An arginine stands out at this site: it sits on a helix of the target, a bacterial class IV adenylate cyclase, with both acidic and greasy neighbors. The binder is a nanobody. Nothing here is measured: the structures are modelled, and every effect reported is read from the score a structure prediction model gives the interface.

Target sequence: MSQNIEIKAYYPDLNAGQQKAKSLQSRLLGKDHQVDTYFNVPEGRLKLRESSLSGSMLIPYLRGDQTAAKDSNYILLPVSDVKTTKKLLEKMLGTRLVVEKERTIFLWQNVRIHLDRVKQLGNFLEFEAVVDEQHPAQVCREQVAFLLKHFEISETNLIAESYADLLEKQSGQTQ
Starting binder sequence: EVQLVESGGGVVQPGGSLRLSCVASRIPFRLVVLAWYRQTPGNQRDWLATIWPDGDTKYADSVKGRFTVSRDNAKNTVYLQMNSLRPEDTALYYCRDLITLYWGQGTLVTVSS

Here is the predicted structure of the unmutated complex.
Amino acid sequence: MSQNIEIKAYYPDLNAGQQKAKSLQSRLLGKDHQVDTYFNVPEGRLKLRESSLSGSMLIPYLRGDQTAAKDSNYILLPVSDVKTTKKLLEKMLGTRLVVEKERTIFLWQNVRIHLDRVKQLGNFLEFEAVVDEQHPAQVCREQVAFLLKHFEISETNLIAESYADLLEKQSGQTQ
Amino acid sequence: EVQLVESGGGVVQPGGSLRLSCVASRIPFRLVVLAWYRQTPGNQRDWLATIWPDGDTKYADSVKGRFTVSRDNAKNTVYLQMNSLRPEDTALYYCRDLITLYWGQGTLVTVSS
Repeated sequence: MSQNIEIKAYYPDLNAGQQKAKSLQSRLLGKDHQVDTYFNVPEGRLKLRESSLSGSMLIPYLRGDQTAAKDSNYILLPVSDVKTTKKLLEKMLGTRLVVEKERTIFLWQNVRIHLDRVKQLGNFLEFEAVVDEQHPAQVCREQVAFLLKHFEISETNLIAESYADLLEKQSGQTQ
Repeated sequence: EVQLVESGGGVVQPGGSLRLSCVASRIPFRLVVLAWYRQTPGNQRDWLATIWPDGDTKYADSVKGRFTVSRDNAKNTVYLQMNSLRPEDTALYYCRDLITLYWGQGTLVTVSS
């Protein structure tokens, strides 16, 4: 089973990012307003994503995502009554945190390029190179290496953490 | 997953030189985008230099002219040649794959008389 190859970086100038994406002749897929509500669970992670482009989904992550590799072994559960589901889950489990962002999505070949404005955290760029039969992992690594150069991403801006991790650091004021 | 092993650290006098090595395995070496960082106690890891598979290089201003990164594809190794070493170059030196963001274990360089 192949995995996606993903890179995330602080990227203050989203306008420059959009110009870089357009110069690749990548296709604008749209702008997505995403609100990810994370709930308290004893194992793994559970989030509800409200997406203006793709609707609402409940997304459980199993404990196995600790293997250090991003695992596409998600279960995506569409949610038709998001207000009721959200209210019930908040009552039953409690809310751990909320990540809210505006995401502009470009597609270059098999790579999704995300230009994110994340509430309380600032501006970011993300690549998701999807591994498939036409783009094996080696090709995806080459694509991401090219994009790092093309977008002029500073090595000091590369981030291993999720937005949820960054928000917890900020609100908890730990270390 | 890429595996990175640094070596070549040690004790050297000011003005001296050292060459660090980073051996990459578990992926084809031609795919490795490798950067060198260093860390002093209590501080974040500072980026020093990057080398791409095609041989392109980039350096932090603090080490330009003194440090040179190179690669030997036959040995699956990236080198950091450090010249004109100063006491402030004392640090734990790491190599990192920029695609996966995985770190090596580090090699200690001490510059003292």

Numbering simply counts along each chain as shown, not by an antibody scheme. The arginine is target R141. In the starting model, binder D97 (CDR3) forms a salt bridge with it, while I27 and L31 (CDR1) and I99 (CDR3) lie against it. Nearby, binder R30 pairs with target E142, and D54 and D56 (CDR2) pair with target K149. Binder T50 and K58 reach target E155, and L98 and L101 (CDR3) cover the loop around target L158. "The parent" below always means the best design so far.

### Design 1: I27S/D97W

Against the parent, I27S/D97W likely loses on binding, by a wide margin. In the parent, I27 rests on target R141 and D97 forms a salt bridge with it. The model does not place either new side chain reliably, so their contacts cannot be read. Tryptophan has no negative charge to offer the arginine, which may be part of the cost; the share due to serine is unknown. The parent stays.

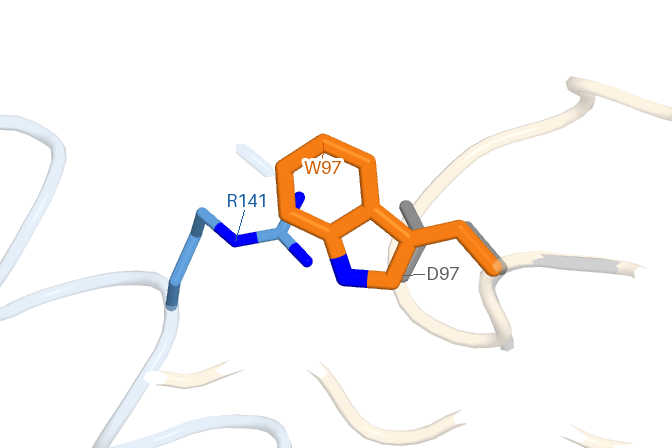
D97W beside target R141, modelled onto the parent's pose, with the old side chain gray, the new one orange and the target blue. Each close-up shows one of several predicted models, with close polar atoms joined by dashes; the text follows the consensus of the predictions, so the two can differ.

### Design 2: D56S/I99L

In silico, D56S/I99L should lower affinity for the target, again by a large step. D56 in CDR2 pairs with target K149, and I99 in CDR3 nestles against target R141, V144 and A145. Neither replacement gets a dependable position. Serine is uncharged, so it cannot keep the salt bridge, a plausible reason for some of the loss. Leucine is as greasy as isoleucine, and its effect cannot be separated here. The parent stays.

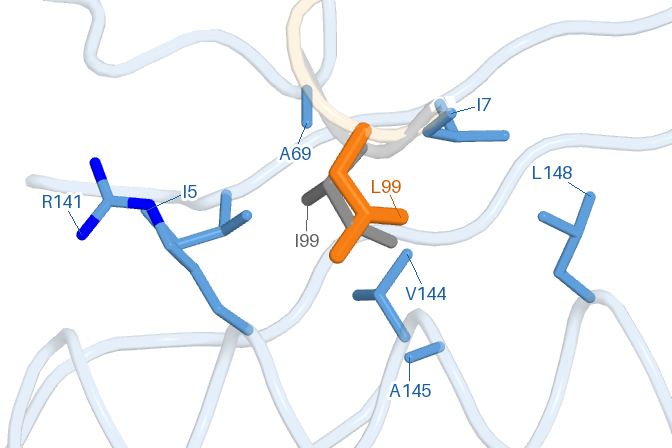
I99L in CDR3, with target residues including R141, V144 and A145.

### Design 3: L31F/D56E

Record for L31F/D56E. Predicted outcome: a plain loss of affinity. L31 in CDR1 touches target Q138, R141 and E142, and its backbone hydrogen-bonds to R141. D56 is the partner of target K149. Glutamate keeps the negative charge and phenylalanine stays greasy, but the model is unsure where both sit. Phenylalanine's extra bulk may be hard to fit among those three residues, though the pair does not show which mutation matters. The parent stays.

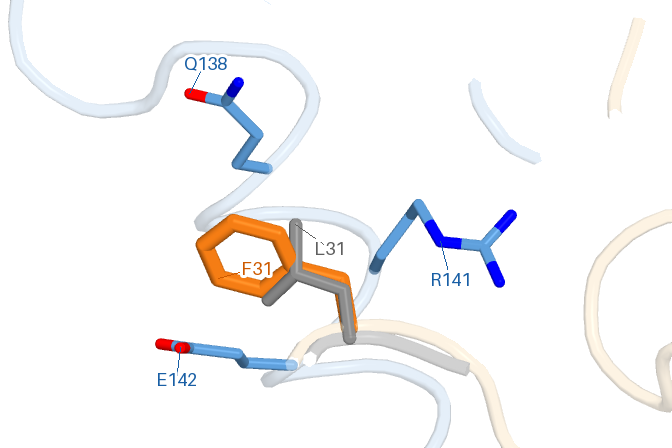
L31F in CDR1, with target Q138, R141 and E142.

### Design 4: L98I/T100V

The binder is changed by L98I/T100V. What follows for binding is a predicted enhancement. Both positions are in CDR3. L98 lies on target E155 and L158; I98 keeps L158 and exchanges E155 for L148. T100 only grazes target R141, and V100 grazes I5 as well. Both changes bring greasy side chains nearer to greasy target residues, which may help, but the two mutations are not tested apart. This design becomes the parent, carrying I98 and V100.

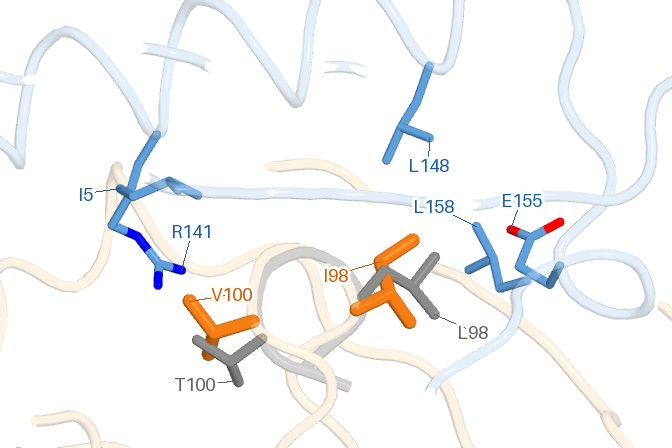
L98I/T100V in CDR3, with target I5, R141, L148, E155 and L158.

### Design 5: V33T

V33T — call: much worse, by prediction. V33 in CDR1 makes only light contact with target R141 and A145, and the model cannot settle T33. This mutation is alone, so the predicted drop belongs to it. Threonine is close to valine in size but more polar, which may suit the spot beside A145 poorly. Contacts this light do not fully explain so large an effect. The parent stays.

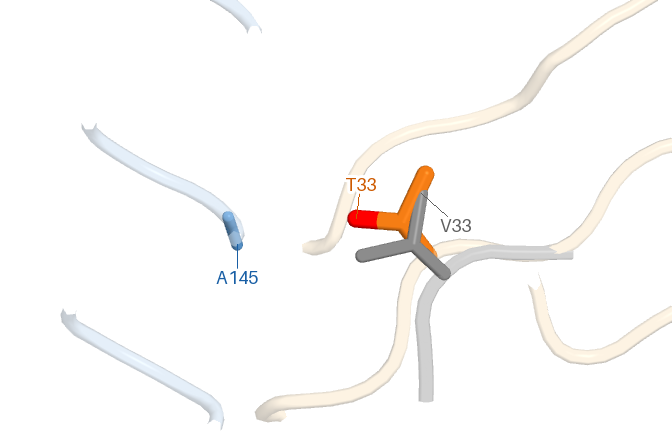
V33T beside target A145, modelled onto the parent's pose.

### Design 6: K58H

Modeling suggests that, upon K58H, the binder gains affinity for the target. K58 in CDR2 forms a salt bridge with target E155; H58 makes a hydrogen bond to the same residue. Elsewhere, I98 lets go of target L148. On paper, both changes look like losses, so the contacts do not explain the predicted gain, although it can be assigned to this single mutation. The parent now carries H58 along with I98 and V100.

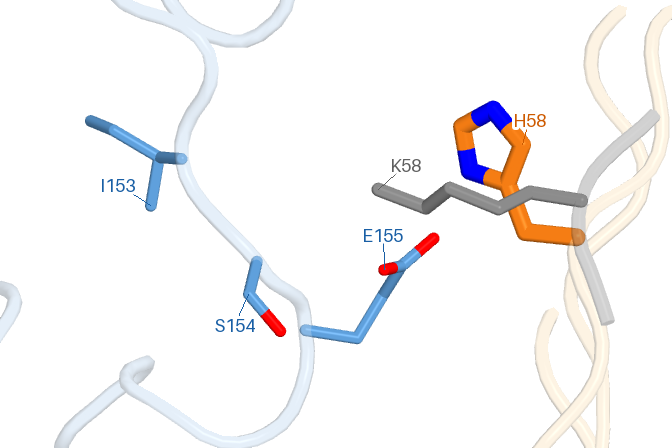
K58H in CDR2, with target I153, S154 and E155.

### Design 7: L31I/D56N

Against the parent, L31I/D56N likely loses on binding, and heavily. I31 still covers target Q138, R141 and E142, but the backbone hydrogen bond to R141 is gone. N56 merely grazes target K149, where D56 had a salt bridge. Asparagine is neutral, so losing the charge pairing is a reasonable suspect, with the missing backbone bond as another. The parent stays.

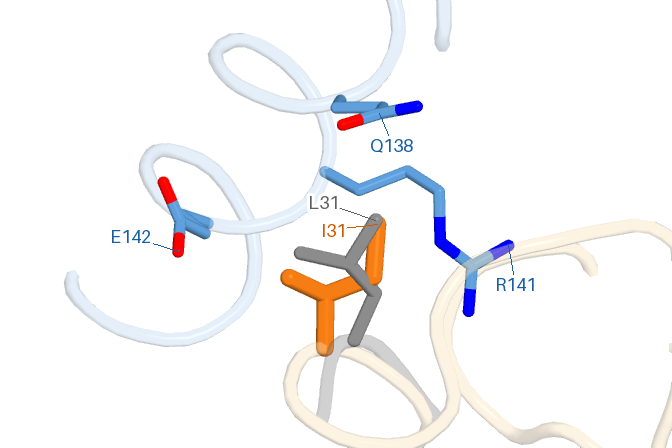
L31I in CDR1, with target Q138, R141 and E142.

### Design 8: I98T/V100P

In silico, I98T/V100P should lower affinity for the target by a large amount. In the parent, I98 leans on target L158, and V100 lightly touches I5 and R141. The new side chains have no trustworthy placement. Threonine is more polar than isoleucine and probably a poorer match for L158; proline's part remains open. The parent stays.

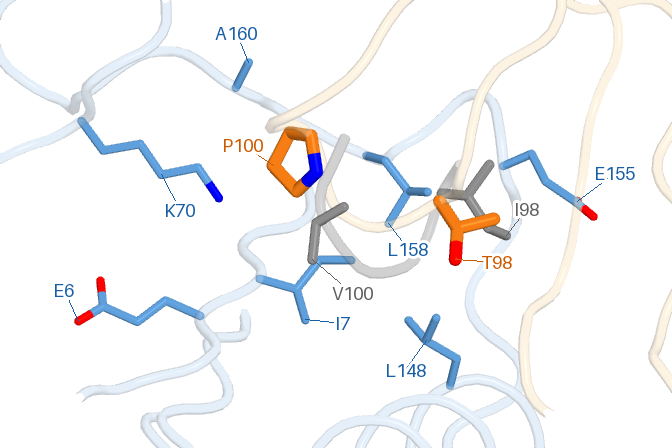
I98T/V100P in CDR3, modelled onto the parent's pose, with target residues including I7, L148, L158 and A160.

### Design 9: V33F/L101I

Record for V33F/L101I. Predicted outcome: a large loss of affinity. F33 gains contact with target A145 and L148, and binder W52 picks up a hydrogen bond to E155. Against that, I101 keeps only target A160, where L101 also covered I7 and L158. Binder W52 and I99 both come away from A145, while P53 moves onto it. The shrunken greasy contact at position 101 may weigh against the design, but the mutations are not separated. The parent stays.

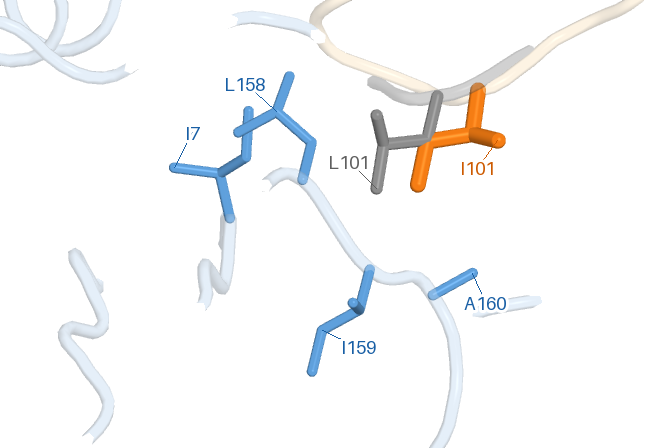
L101I in CDR3, with target I7, L158, I159 and A160.

### Design 10: R30L/V100D

The binder is changed by R30L/V100D. What follows for binding is a large predicted impairment. In this parent, R30 in CDR1 only skims target Q138 and E142, and V100 skims I5 and R141. Neither new side chain is placed with confidence. Leucine removes a positive charge near acidic E142, which may hurt. Aspartate near R141 looks favorable by charge alone, so the size of the drop is not well explained. The parent stays.

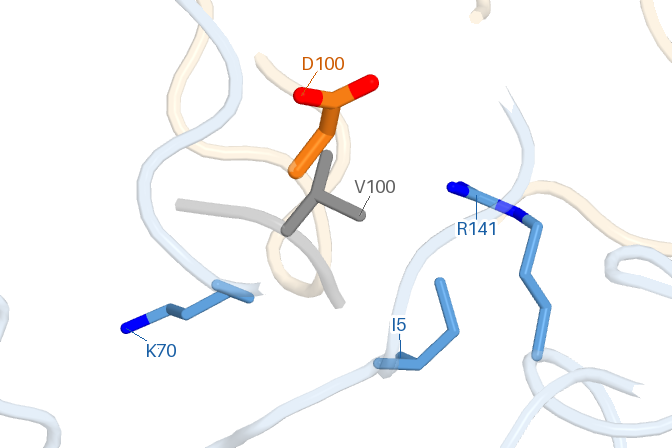
V100D in CDR3, with target I5, K70 and R141.

### Design 11: R30K/V100L

R30K/V100L — call: much worse, by prediction. K30 keeps the positive charge but holds no lasting contact with the target. L100 touches target I5 and R141 as lightly as V100 does, and binder L101 gives up I7. These are small changes for a large predicted loss, and the contacts do not account for it. The parent stays.

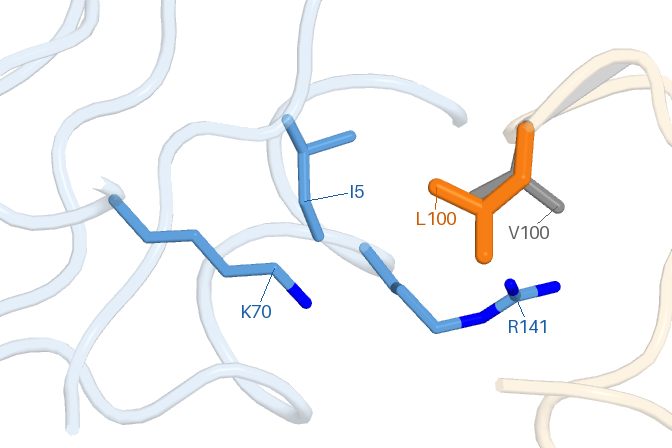
V100L in CDR3, with target I5, K70 and R141.

### Design 12: D56T/D97R

Modeling suggests that, upon D56T/D97R, the binder loses much of its affinity for the target. Both aspartates hold salt bridges in the parent, D56 with target K149 and D97 with target R141. The model is not sure of either replacement's position. Arginine at 97 would set positive charge against positive charge, a likely source of trouble, while threonine cannot pair with the lysine. The two effects remain mixed. The parent stays.

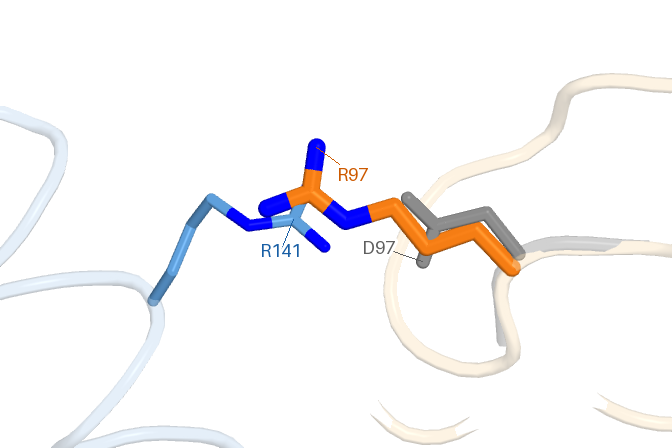
D97R beside target R141, modelled onto the parent's pose.

### Design 13: L31A/Y102H

Against the parent, L31A/Y102H likely wins on binding. A31 still touches target Q138 and R141 and keeps the backbone hydrogen bond to R141, but leaves E142. Position 102 in CDR3 has no lasting target contact with either residue, and binder L101 loses I7. Alanine puts less greasy surface against these polar neighbors, which may help, yet the contacts show no clear gain and the pair is not split. The parent now carries A31 and H102 as well.

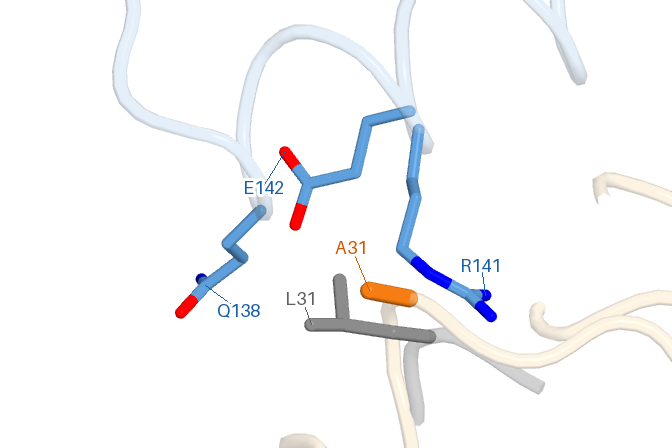
L31A in CDR1, with target Q138, R141 and E142.

### Design 14: V33W/W52L

In silico, V33W/W52L should lower affinity for the target by a wide margin. In this parent, W52 in CDR2 spreads over target A145, L148 and K149, while V33 just brushes A145. Neither new side chain is positioned reliably. Leucine is smaller than tryptophan and not aromatic, so it probably covers less of that patch; how much W33 adds to the loss is unclear. The parent stays.

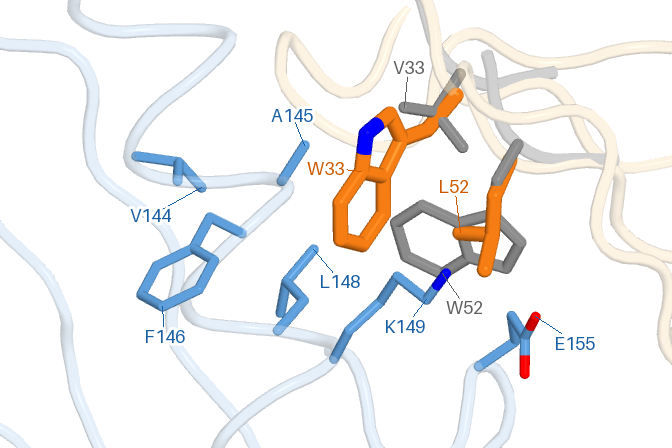
V33W/W52L, modelled onto the parent's pose, with target residues including A145, L148 and K149.

### Design 15: R30N/V100D

Record for R30N/V100D. Predicted outcome: a large loss of affinity. R30 forms a salt bridge with target E142 in this parent; N30 has a hydrogen bond to Q138 instead. D100 gains a salt bridge with target R141, where V100 had packed. Asparagine's lack of charge may explain part of the drop, but the new bridge at 100 evidently does not rescue the prediction. The parent stays.

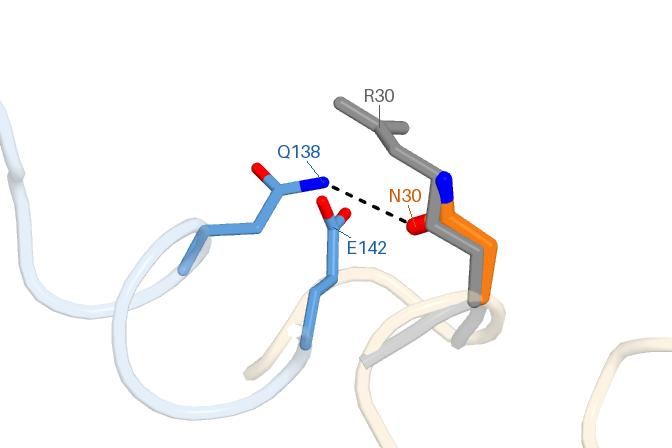
R30N in CDR1, with target Q138 and E142.

### The best design

The best design is design 13, which carries L31A, K58H, L98I, T100V and Y102H. It is predicted to bind far better than the start.

Final binder sequence: EVQLVESGGGVVQPGGSLRLSCVASRIPFRAVVLAWYRQTPGNQRDWLATIWPDGDTHYADSVKGRFTVSRDNAKNTVYLQMNSLRPEDTALYYCRDIIVLHWGQGTLVTVSS

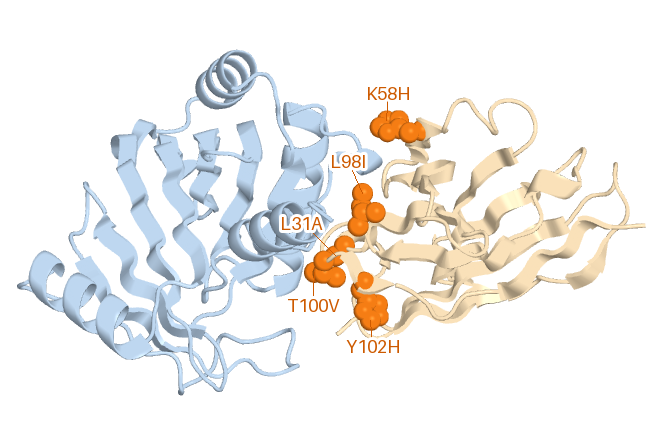
The whole final complex, with the target pale blue, the binder pale orange and the side chains that differ from the start shown as orange spheres.

### What this target wants from a binder

The predictions favor acidic side chains facing the target's two basic residues: D97 for R141, and D54 and D56 for K149. Every replacement tried at 56 (S, E, N, T) and at 97 (W, R) sits in a losing pair, so the case is consistent but not isolated. D54 is never varied. Near target E142, arginine at 30 is the safest choice; L, K and N all appear in losing designs, each alongside a change at 100.

Greasy side chains suit the rest of CDR3: I99 against V144 and A145, and I98 and L101 around L158 and A160. Valine at 100 is in the best design, while D, L and P there are found only in losing pairs. W52 covers A145, L148 and K149, and is best kept.

At 33, valine is favored over threonine, the one clean comparison there; the bulkier F and W also lose, but in pairs. At 31, small alanine with its backbone bond to R141 looks better than L, F or I, with some doubt because Y102H came with it. Histidine at 58 is predicted to beat lysine on its own merits, though its hydrogen bond to E155 is not among the steady contacts of the final model, where T50 and W47 cover that residue.

What to avoid, then, is positive charge facing R141, neutral residues facing K149, and polar swaps at greasy positions. A new salt bridge is also no guarantee of a better prediction, as D100 shows.